# Editing an antibody Fv against a MoaD/ThiS family protein

The target, a MoaD/ThiS family protein from Arcanobacterium: MNIKIRYFASAAAAAGITEDTYALAENSTIATLIDAITTKHASLPNGSDLVRILGFSSFLLDGRHASSETIIPAGSVSIDVLPPFAGG

The starting heavy chain (HC) and light chain (LC), each numbered sequentially: VH: EVQLLESGGGLVQPGGSLRLSCAASGFTFSDSIMSWVRQAPGKGLEWVSAIESILDDTYYADSVKGRFTISRDNSKNTLYLQMNSLRAEDTAVYYCAKENLLFSEDDFWGQGTLVTVSS VL: DIQMTQSPSSLSASVGDRVTITCRASQSILVALNWYQQKPGKAPKLLIYAADNLPSGVPSRFSGSGSGTDFTLTISSLQPEDFATYYCQQIFEVPLTFGQGTKVEIK

Here is the predicted structure of the unmutated complex.
Amino acid sequence: MNIKIRYFASAAAAAGITEDTYALAENSTIATLIDAITTKHASLPNGSDLVRILGFSSFLLDGRHASSETIIPAGSVSIDVLPPFAGG
Amino acid sequence: EVQLLESGGGLVQPGGSLRLSCAASGFTFSDSIMSWVRQAPGKGLEWVSAIESILDDTYYADSVKGRFTISRDNSKNTLYLQMNSLRAEDTAVYYCAKENLLFSEDDFWGQGTLVTVSS
Amino acid sequence: DIQMTQSPSSLSASVGDRVTITCRASQSILVALNWYQQKPGKAPKLLIYAADNLPSGVPSRFSGSGSGTDFTLTISSLQPEDFATYYCQQIFEVPLTFGQGTKVEIK
């Protein structure tokens, strides 16, 4: 399943991009997505900052709150990564 | 039990300085975003400053920028506001608060400390 | 800076009335809006977080709604203890601005 991610503010700065796409197995959770992001960015600039920022971020799944245990529905979904002060 | 306890308020002349303290307990202070919010007598709430735990960045309202400095000492679980070049407009009750993450129901405020700037 | 405009500035209502307070942001803040209640001489108390979430211990007569720029706080059946001033605050972008407040008086 394809997951479109939007990063805001400090999360975007640390990721080095404002949007990304992840392909994950069915029944993956937000926690699974965070692990995938962590793995991708482990060898990238500012990856440790991004991991720390993700720990303080809120997640919106198609505009609604998602906790780390939330199962990502099949199909195309959009996830917003909102660190503290998401607008800047 | 969460507690935030402000101190250091008082009467000061215009152009003077004052340092506010906020002693925190009952939560992980070093992981928290902390802020100062003020309220002039008979007026509404005004956000003053915040210090975040992720990158240790500090933020200020335009009305206090360059005059006030927020800081913290994680070894003492204490938040500070150094206020310099005080003006009559700075007269307010100053609250220490924990800023929430977006989906947090935490509601941590101190009782406030009064700062009066008067000749 | 994001400006938060509350309406009305004050109101009087009877016990049992439905009361609605609105808050408008000058630009989208998604759902990053909290509502606070403040009684004279006290610190603010969180009533609603993230636009529509009710904290533990807050009476169910309080509810919030909205996203983007337009937000509403509703008291479904006003009680005598609801005499207070109500503030919205956006927590999307620094400075974390408050609305000017709405004073609710009980007849």

All structures and effects on binding described here were computed and remain untested by experiment.

## Round 1: HC p.Phe103Tyr / LC p.Phe92Tyr

Judged against the starting sequence, HC p.Phe103Tyr / LC p.Phe92Tyr conferred diminished predicted binding, and both edits were dropped. Each added a hydroxyl to an interface ring. In CDR-H3, HC Tyr103 still lay against target Ser58, Leu60 and His65. In CDR-L3, LC Tyr92 kept the backbone hydrogen bonds to target Ala86 and Gly87. Burying an unpartnered hydroxyl may have been costly, but the contacts did not explain the loss.

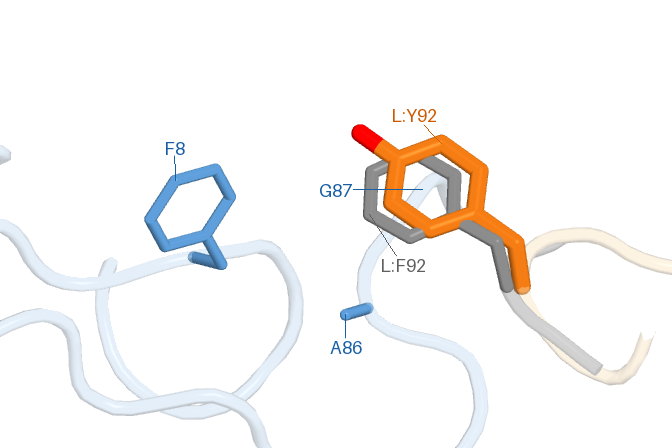
LC p.Phe92Tyr near target Phe8, Ala86 and Gly87, with the old side chain gray, the new one orange and target residues blue. Dashes in these pictures mark polar contacts in a single prediction; the discussion ignores those that don't recur across predictions.

## Round 2: HC p.Leu102Ser / LC p.Phe92Leu

Swapping in HC p.Leu102Ser / LC p.Phe92Leu left a far weaker predicted binder, which the model could not place reliably. HC Leu102 had rested on target Ser58, and LC Phe92 on Ala86 and Gly87 in the target's C-terminal tail. Shrinking both probably removed too much nonpolar surface, although neither edit could be blamed individually. Both were discarded.

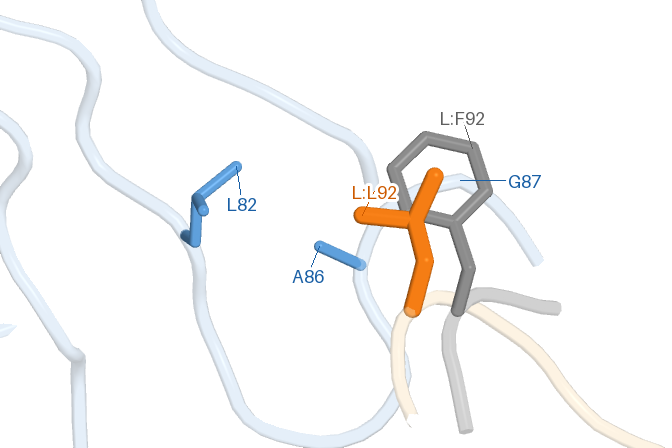
LC p.Phe92Leu near target Leu82, Ala86 and Gly87.

## Round 3: HC p.Ile54Phe / LC p.Leu30Arg

By the model's reckoning, the HC p.Ile54Phe / LC p.Leu30Arg variant was a weaker binder, so the parent sequence stood. In CDR-H2, HC Phe54 still met the target helix at Arg52, Ile53 and Phe56, but lost isoleucine's contact with Pro84 and the backbone hydrogen bond to Arg52. LC Arg30 gave up leucine's contacts with target Phe8 and Leu82 for a salt bridge to Asp80. It also sat near target Arg6, whose like charge may have offset that gain.

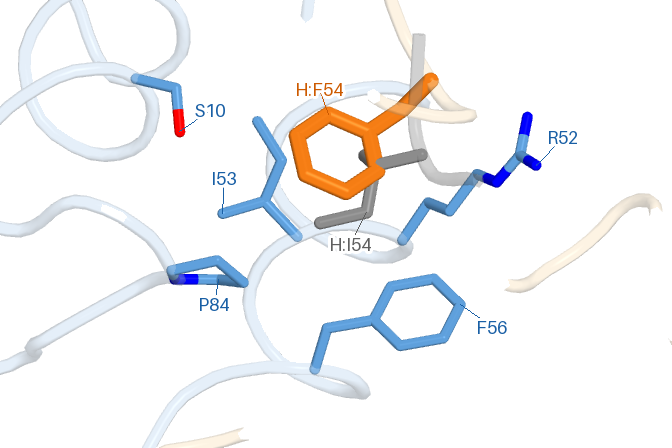
HC p.Ile54Phe near target Arg52, Ile53, Phe56 and Pro84.

## Round 4: HC p.Leu101Gln

Per the model, HC p.Leu101Gln probably boosted affinity, and it entered the parent sequence. The leucine in CDR-H3 had only grazed target Phe56 and Pro84, whereas glutamine hydrogen-bonded to the backbone of Phe56. An amide plausibly suited this exposed backbone better than an underused hydrocarbon did, though the bond did not persist in later models.

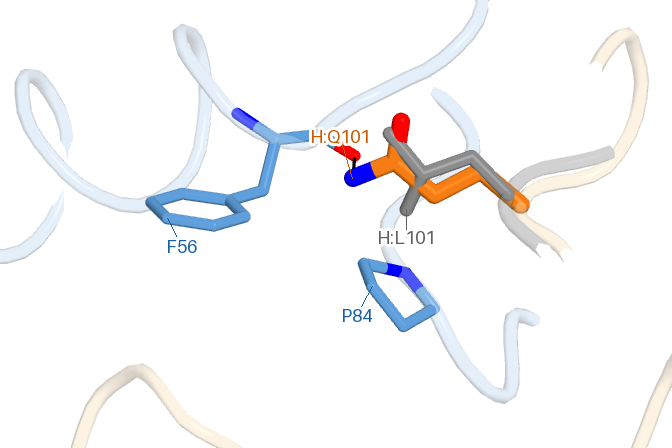
HC p.Leu101Gln near target Phe56 and Pro84.

## Round 5: HC p.Ser53Asn / LC p.Asn53Gln / LC p.Phe92Trp / LC p.Glu93Lys

Together, HC p.Ser53Asn / LC p.Asn53Gln / LC p.Phe92Trp / LC p.Glu93Lys conferred improved predicted binding, and all were carried forward. HC Ser53 had merely brushed target Phe56, while Asn53 hydrogen-bonded through its backbone to target Arg52. LC position 53 had no stable contact before or after.

The larger ring of LC Trp92 kept the existing contacts and reached target Leu82, which LC Leu30 relinquished. LC Lys93 extended glutamate's contact with target Gly87 to Gly88, where a positive charge might suit the terminal carboxylate. No single edit could be credited.

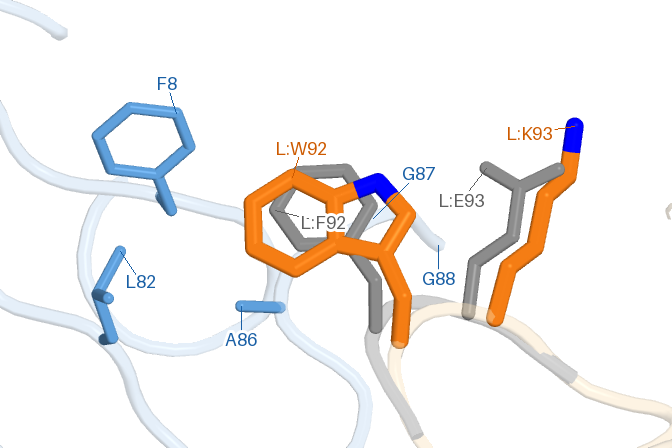
LC p.Phe92Trp / LC p.Glu93Lys near target Phe8, Leu82, Ala86, Gly87 and Gly88.

## Round 6: HC p.Asp31Gly / HC p.Gln101His

Introducing HC p.Asp31Gly / HC p.Gln101His left a weaker predicted binder, and neither edit was kept. Where HC Gln101 had made only light contact, histidine lay against target Phe56 and Pro84 and hydrogen-bonded to the Phe56 backbone. In CDR-H1, however, glycine gave up most of aspartate's contact with Phe56. That loss, or glycine's flexibility, may have outweighed the new contacts.

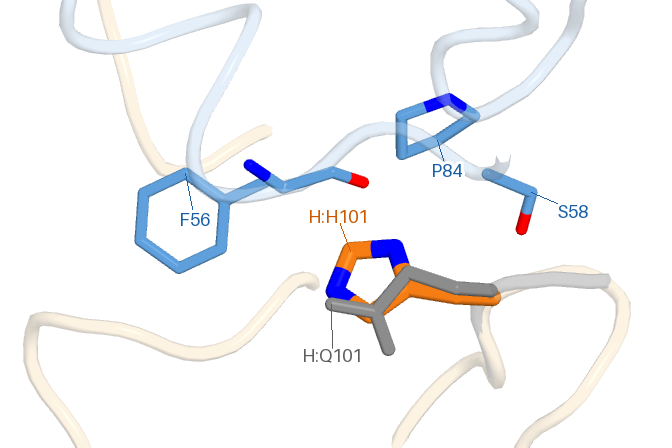
HC p.Gln101His near target Phe56, Ser58 and Pro84.

## Round 7: HC p.Ala50Lys

In the model, the HC p.Ala50Lys variant was a far weaker binder than the parent sequence and was rejected. Alanine, at the base of CDR-H2, had lightly touched target Phe85. With lysine, no dependable complex emerged. A long, charged side chain probably crowded the space that received this hydrophobic ring.

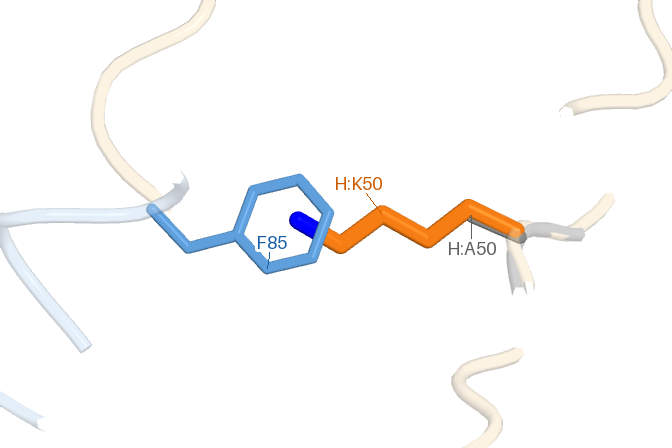
HC p.Ala50Lys near target Phe85, with the variant laid onto the earlier design's pose.

## Round 8: HC p.Ser30Val

Per the model, HC p.Ser30Val probably did little to alter affinity, and serine stayed. Neither residue held a lasting target contact from this CDR-H1 position, so valine's extra hydrophobic surface apparently had nothing to cover.

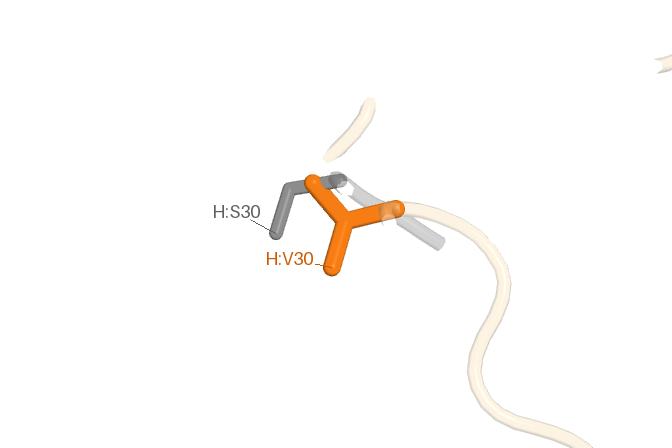
HC p.Ser30Val, with no target residue close enough to be drawn.

## Round 9: HC p.Asn100Asp

Judged against the parent sequence, HC p.Asn100Asp conferred improved predicted binding and was retained. Asparagine had made no consistent contact, and aspartate only skimmed target Phe56. The gains appeared in CDR-H2, where HC Glu52 met target Phe85, HC Asn53 met Phe56 and HC Ile54 met Pro84. The new charge in CDR-H3 may therefore have acted indirectly, by adjusting how the loops sat.

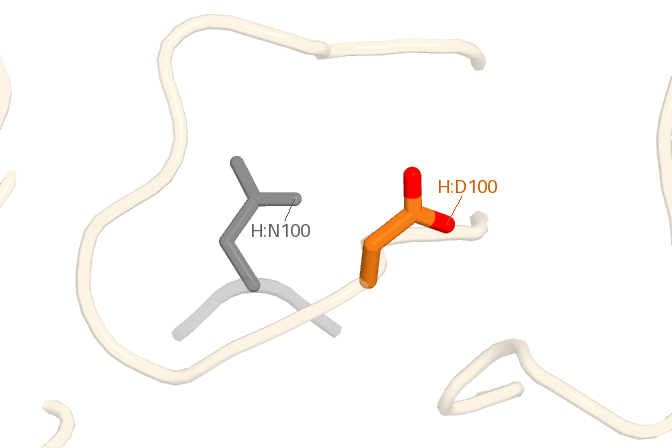
HC p.Asn100Asp, with the old binder laid onto the new pose and no target residue close enough to be drawn.

## Round 10: HC p.Glu99Met / HC p.Leu102Ile

Swapping in HC p.Glu99Met / HC p.Leu102Ile gave a stronger predicted binder, which became the parent sequence. HC Glu99 had no regular target partner, while methionine just reached target Phe85. HC Leu102 had by now settled on target Leu82, and isoleucine spanned both Leu82 and Ser58. Removing a charge near Phe85 or fitting the target's strands more closely could each have helped, even though HC Ile54 lost contact with Pro84.

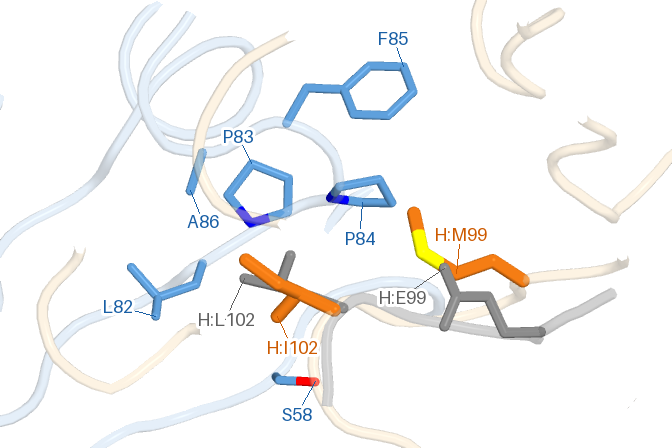
HC p.Leu102Ile / HC p.Glu99Met near target Ser58, Leu82, Pro84 and Phe85.

## Round 11: LC p.Trp92Phe

By the model's reckoning, the LC p.Trp92Phe variant was about as good a binder as the parent sequence, which kept its tryptophan. Phenylalanine lost target Leu82 but preserved the contacts with Phe8, Ala86 and Gly87, including the backbone hydrogen bonds. LC Leu30 gained target Phe8, while LC Lys93 lost Gly88. Either ring seemed sufficient here, suggesting that tryptophan alone had not driven the gain in round 5.

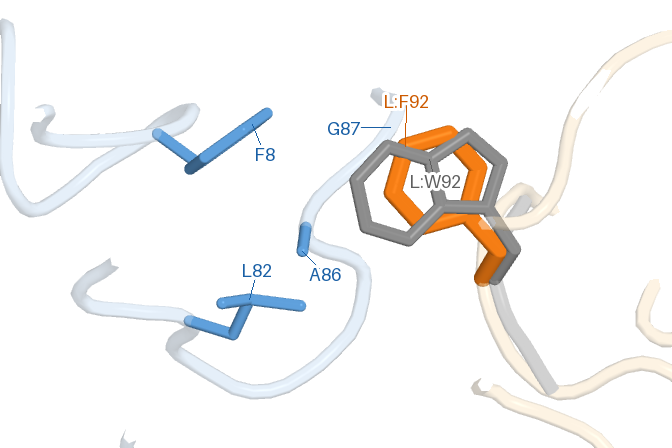
LC p.Trp92Phe near target Phe8, Leu82, Ala86 and Gly87.

## Round 12: HC p.Asn53Ser / HC p.Gln101Val / LC p.Val31Ile / LC p.Trp92Phe

Per the model, HC p.Asn53Ser / HC p.Gln101Val / LC p.Val31Ile / LC p.Trp92Phe probably lowered affinity, and the set was discarded. HC Ser53 kept the backbone bond to target Arg52 but lost Phe56, which HC Val101 now contacted more closely than glutamine had. LC Ile31 added target His65 to valine's contact with Leu60, and LC Phe92 lost target Phe8 and Leu82.

CDR-H3 also rearranged: HC Ile102 traded its side-chain contacts with target Ser58 and Leu82 for Pro84, and took over the backbone bond to Ser58 from HC Phe103. Since LC p.Trp92Phe alone had been neutral, the other edits or their combination were likelier causes.

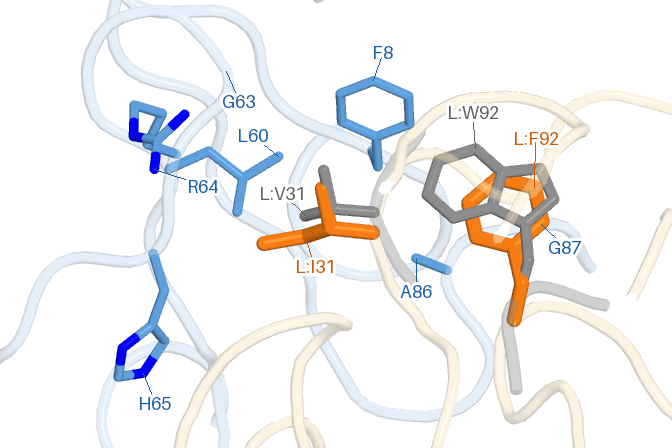
LC p.Trp92Phe / LC p.Val31Ile near target Phe8, Leu60, His65, Ala86 and Gly87.

## Round 13: HC p.Ile54Leu / LC p.Ala50Ile

Relative to the parent sequence, HC p.Ile54Leu / LC p.Ala50Ile conferred diminished predicted binding and was not adopted. HC Leu54 kept target Ile53 but lost Phe56, while LC Ile50 in CDR-L2 met target His65 just as alanine had. HC Asn53 also lost target Phe56, and HC Ile102 lost Ser58 and Leu82. Altered branching against the helix, or added bulk beside His65, may have unseated the heavy-chain loops.

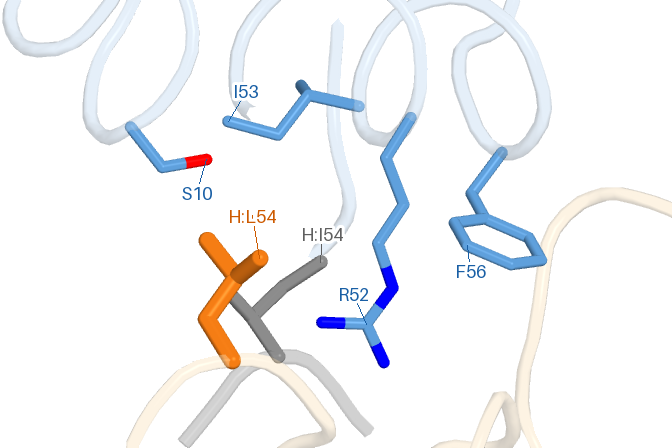
HC p.Ile54Leu near target Arg52, Ile53 and Phe56.

## Round 14: HC p.Asp31Trp

Substituting HC p.Asp31Trp left a far weaker predicted binder, so aspartate remained. Tryptophan still contacted target Phe56, and HC Gln101 joined it. Across the interface, however, target Arg64 lost its salt bridge with LC Asp52 and its hydrogen bond with the LC Gly66 backbone, and target His65 lost LC Gln53. The bulky ring may have tilted the Fv and lifted the light chain away.

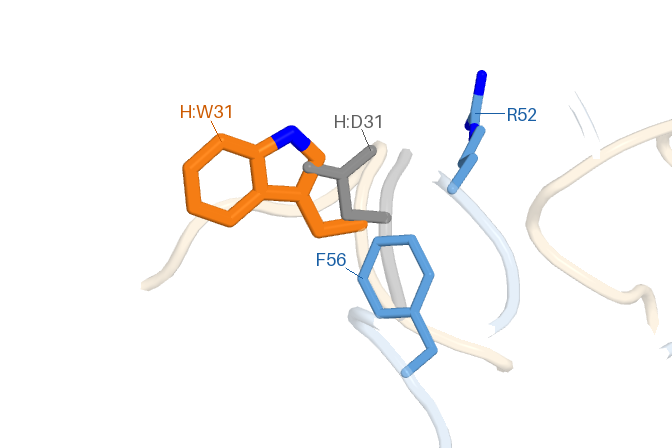
HC p.Asp31Trp near target Arg52 and Phe56.

## Round 15: HC p.Met99Tyr / HC p.Ile102Leu / LC p.Trp92Asp / LC p.Lys93Phe

As modeled, the HC p.Met99Tyr / HC p.Ile102Leu / LC p.Trp92Asp / LC p.Lys93Phe variant was a far weaker binder, with no trustworthy placement, and was rejected. LC Asp92 put a charge where a ring had covered target Phe8 and Leu82, making it a plausible culprit. HC Tyr99 might also have crowded target Phe85, and LC Phe93 removed the positive charge beside target Gly88. Leucine at HC 102 had been tolerated earlier.

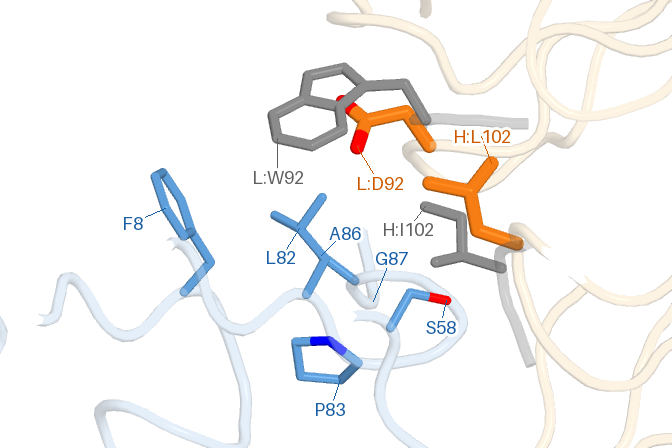
LC p.Trp92Asp / HC p.Ile102Leu near target Phe8, Ser58, Leu82, Ala86 and Gly87.

## The resulting design

The best design came from round 10 and combined the edits of rounds 4, 5, 9 and 10. It was predicted to bind far better than the start, with a confidently modeled interface.

Its sequence: VH: EVQLLESGGGLVQPGGSLRLSCAASGFTFSDSIMSWVRQAPGKGLEWVSAIENILDDTYYADSVKGRFTISRDNSKNTLYLQMNSLRAEDTAVYYCAKMDQIFSEDDFWGQGTLVTVSS VL: DIQMTQSPSSLSASVGDRVTITCRASQSILVALNWYQQKPGKAPKLLIYAADQLPSGVPSRFSGSGSGTDFTLTISSLQPEDFATYYCQQIWKVPLTFGQGTKVEIK

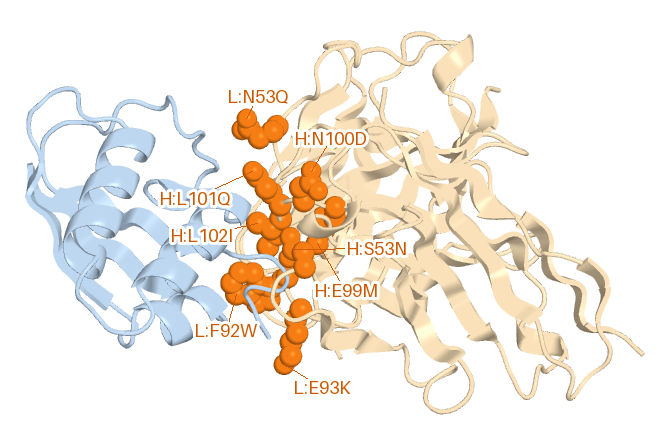
The whole final complex, with the target pale blue, the binder pale orange and side chains that differ from the start as orange spheres.

## What the predictions favored for this target

The predictions favored a binder that held the target's tail through backbone hydrogen bonds from LC 92 and LC Val94, with tryptophan or phenylalanine at LC 92. Target Phe85 was surrounded by HC Glu52, HC Tyr59, LC Val94 and LC Leu96, with a small alanine nearby at HC 50.

On the strands bearing Ser58, Leu60 and Leu82, the models preferred hydrophobic side chains: HC Ile102 and Phe103, and LC Leu30 and Val31. Around the Arg52 to Phe56 helix, they favored modest sizes, with HC Asp31, Asn53 and Ile54, and polar HC Asp100 and Gln101 at the margin. LC Asp52 supplied a negative partner for target Arg64.

The clearest things to avoid were lysine at HC 50 and tryptophan at HC 31, each strongly unfavorable by itself. Nonaromatic residues at LC 92, replacements for HC Ile54 and arginine at LC 30 appeared only in unfavorable combinations, so those warnings were less certain.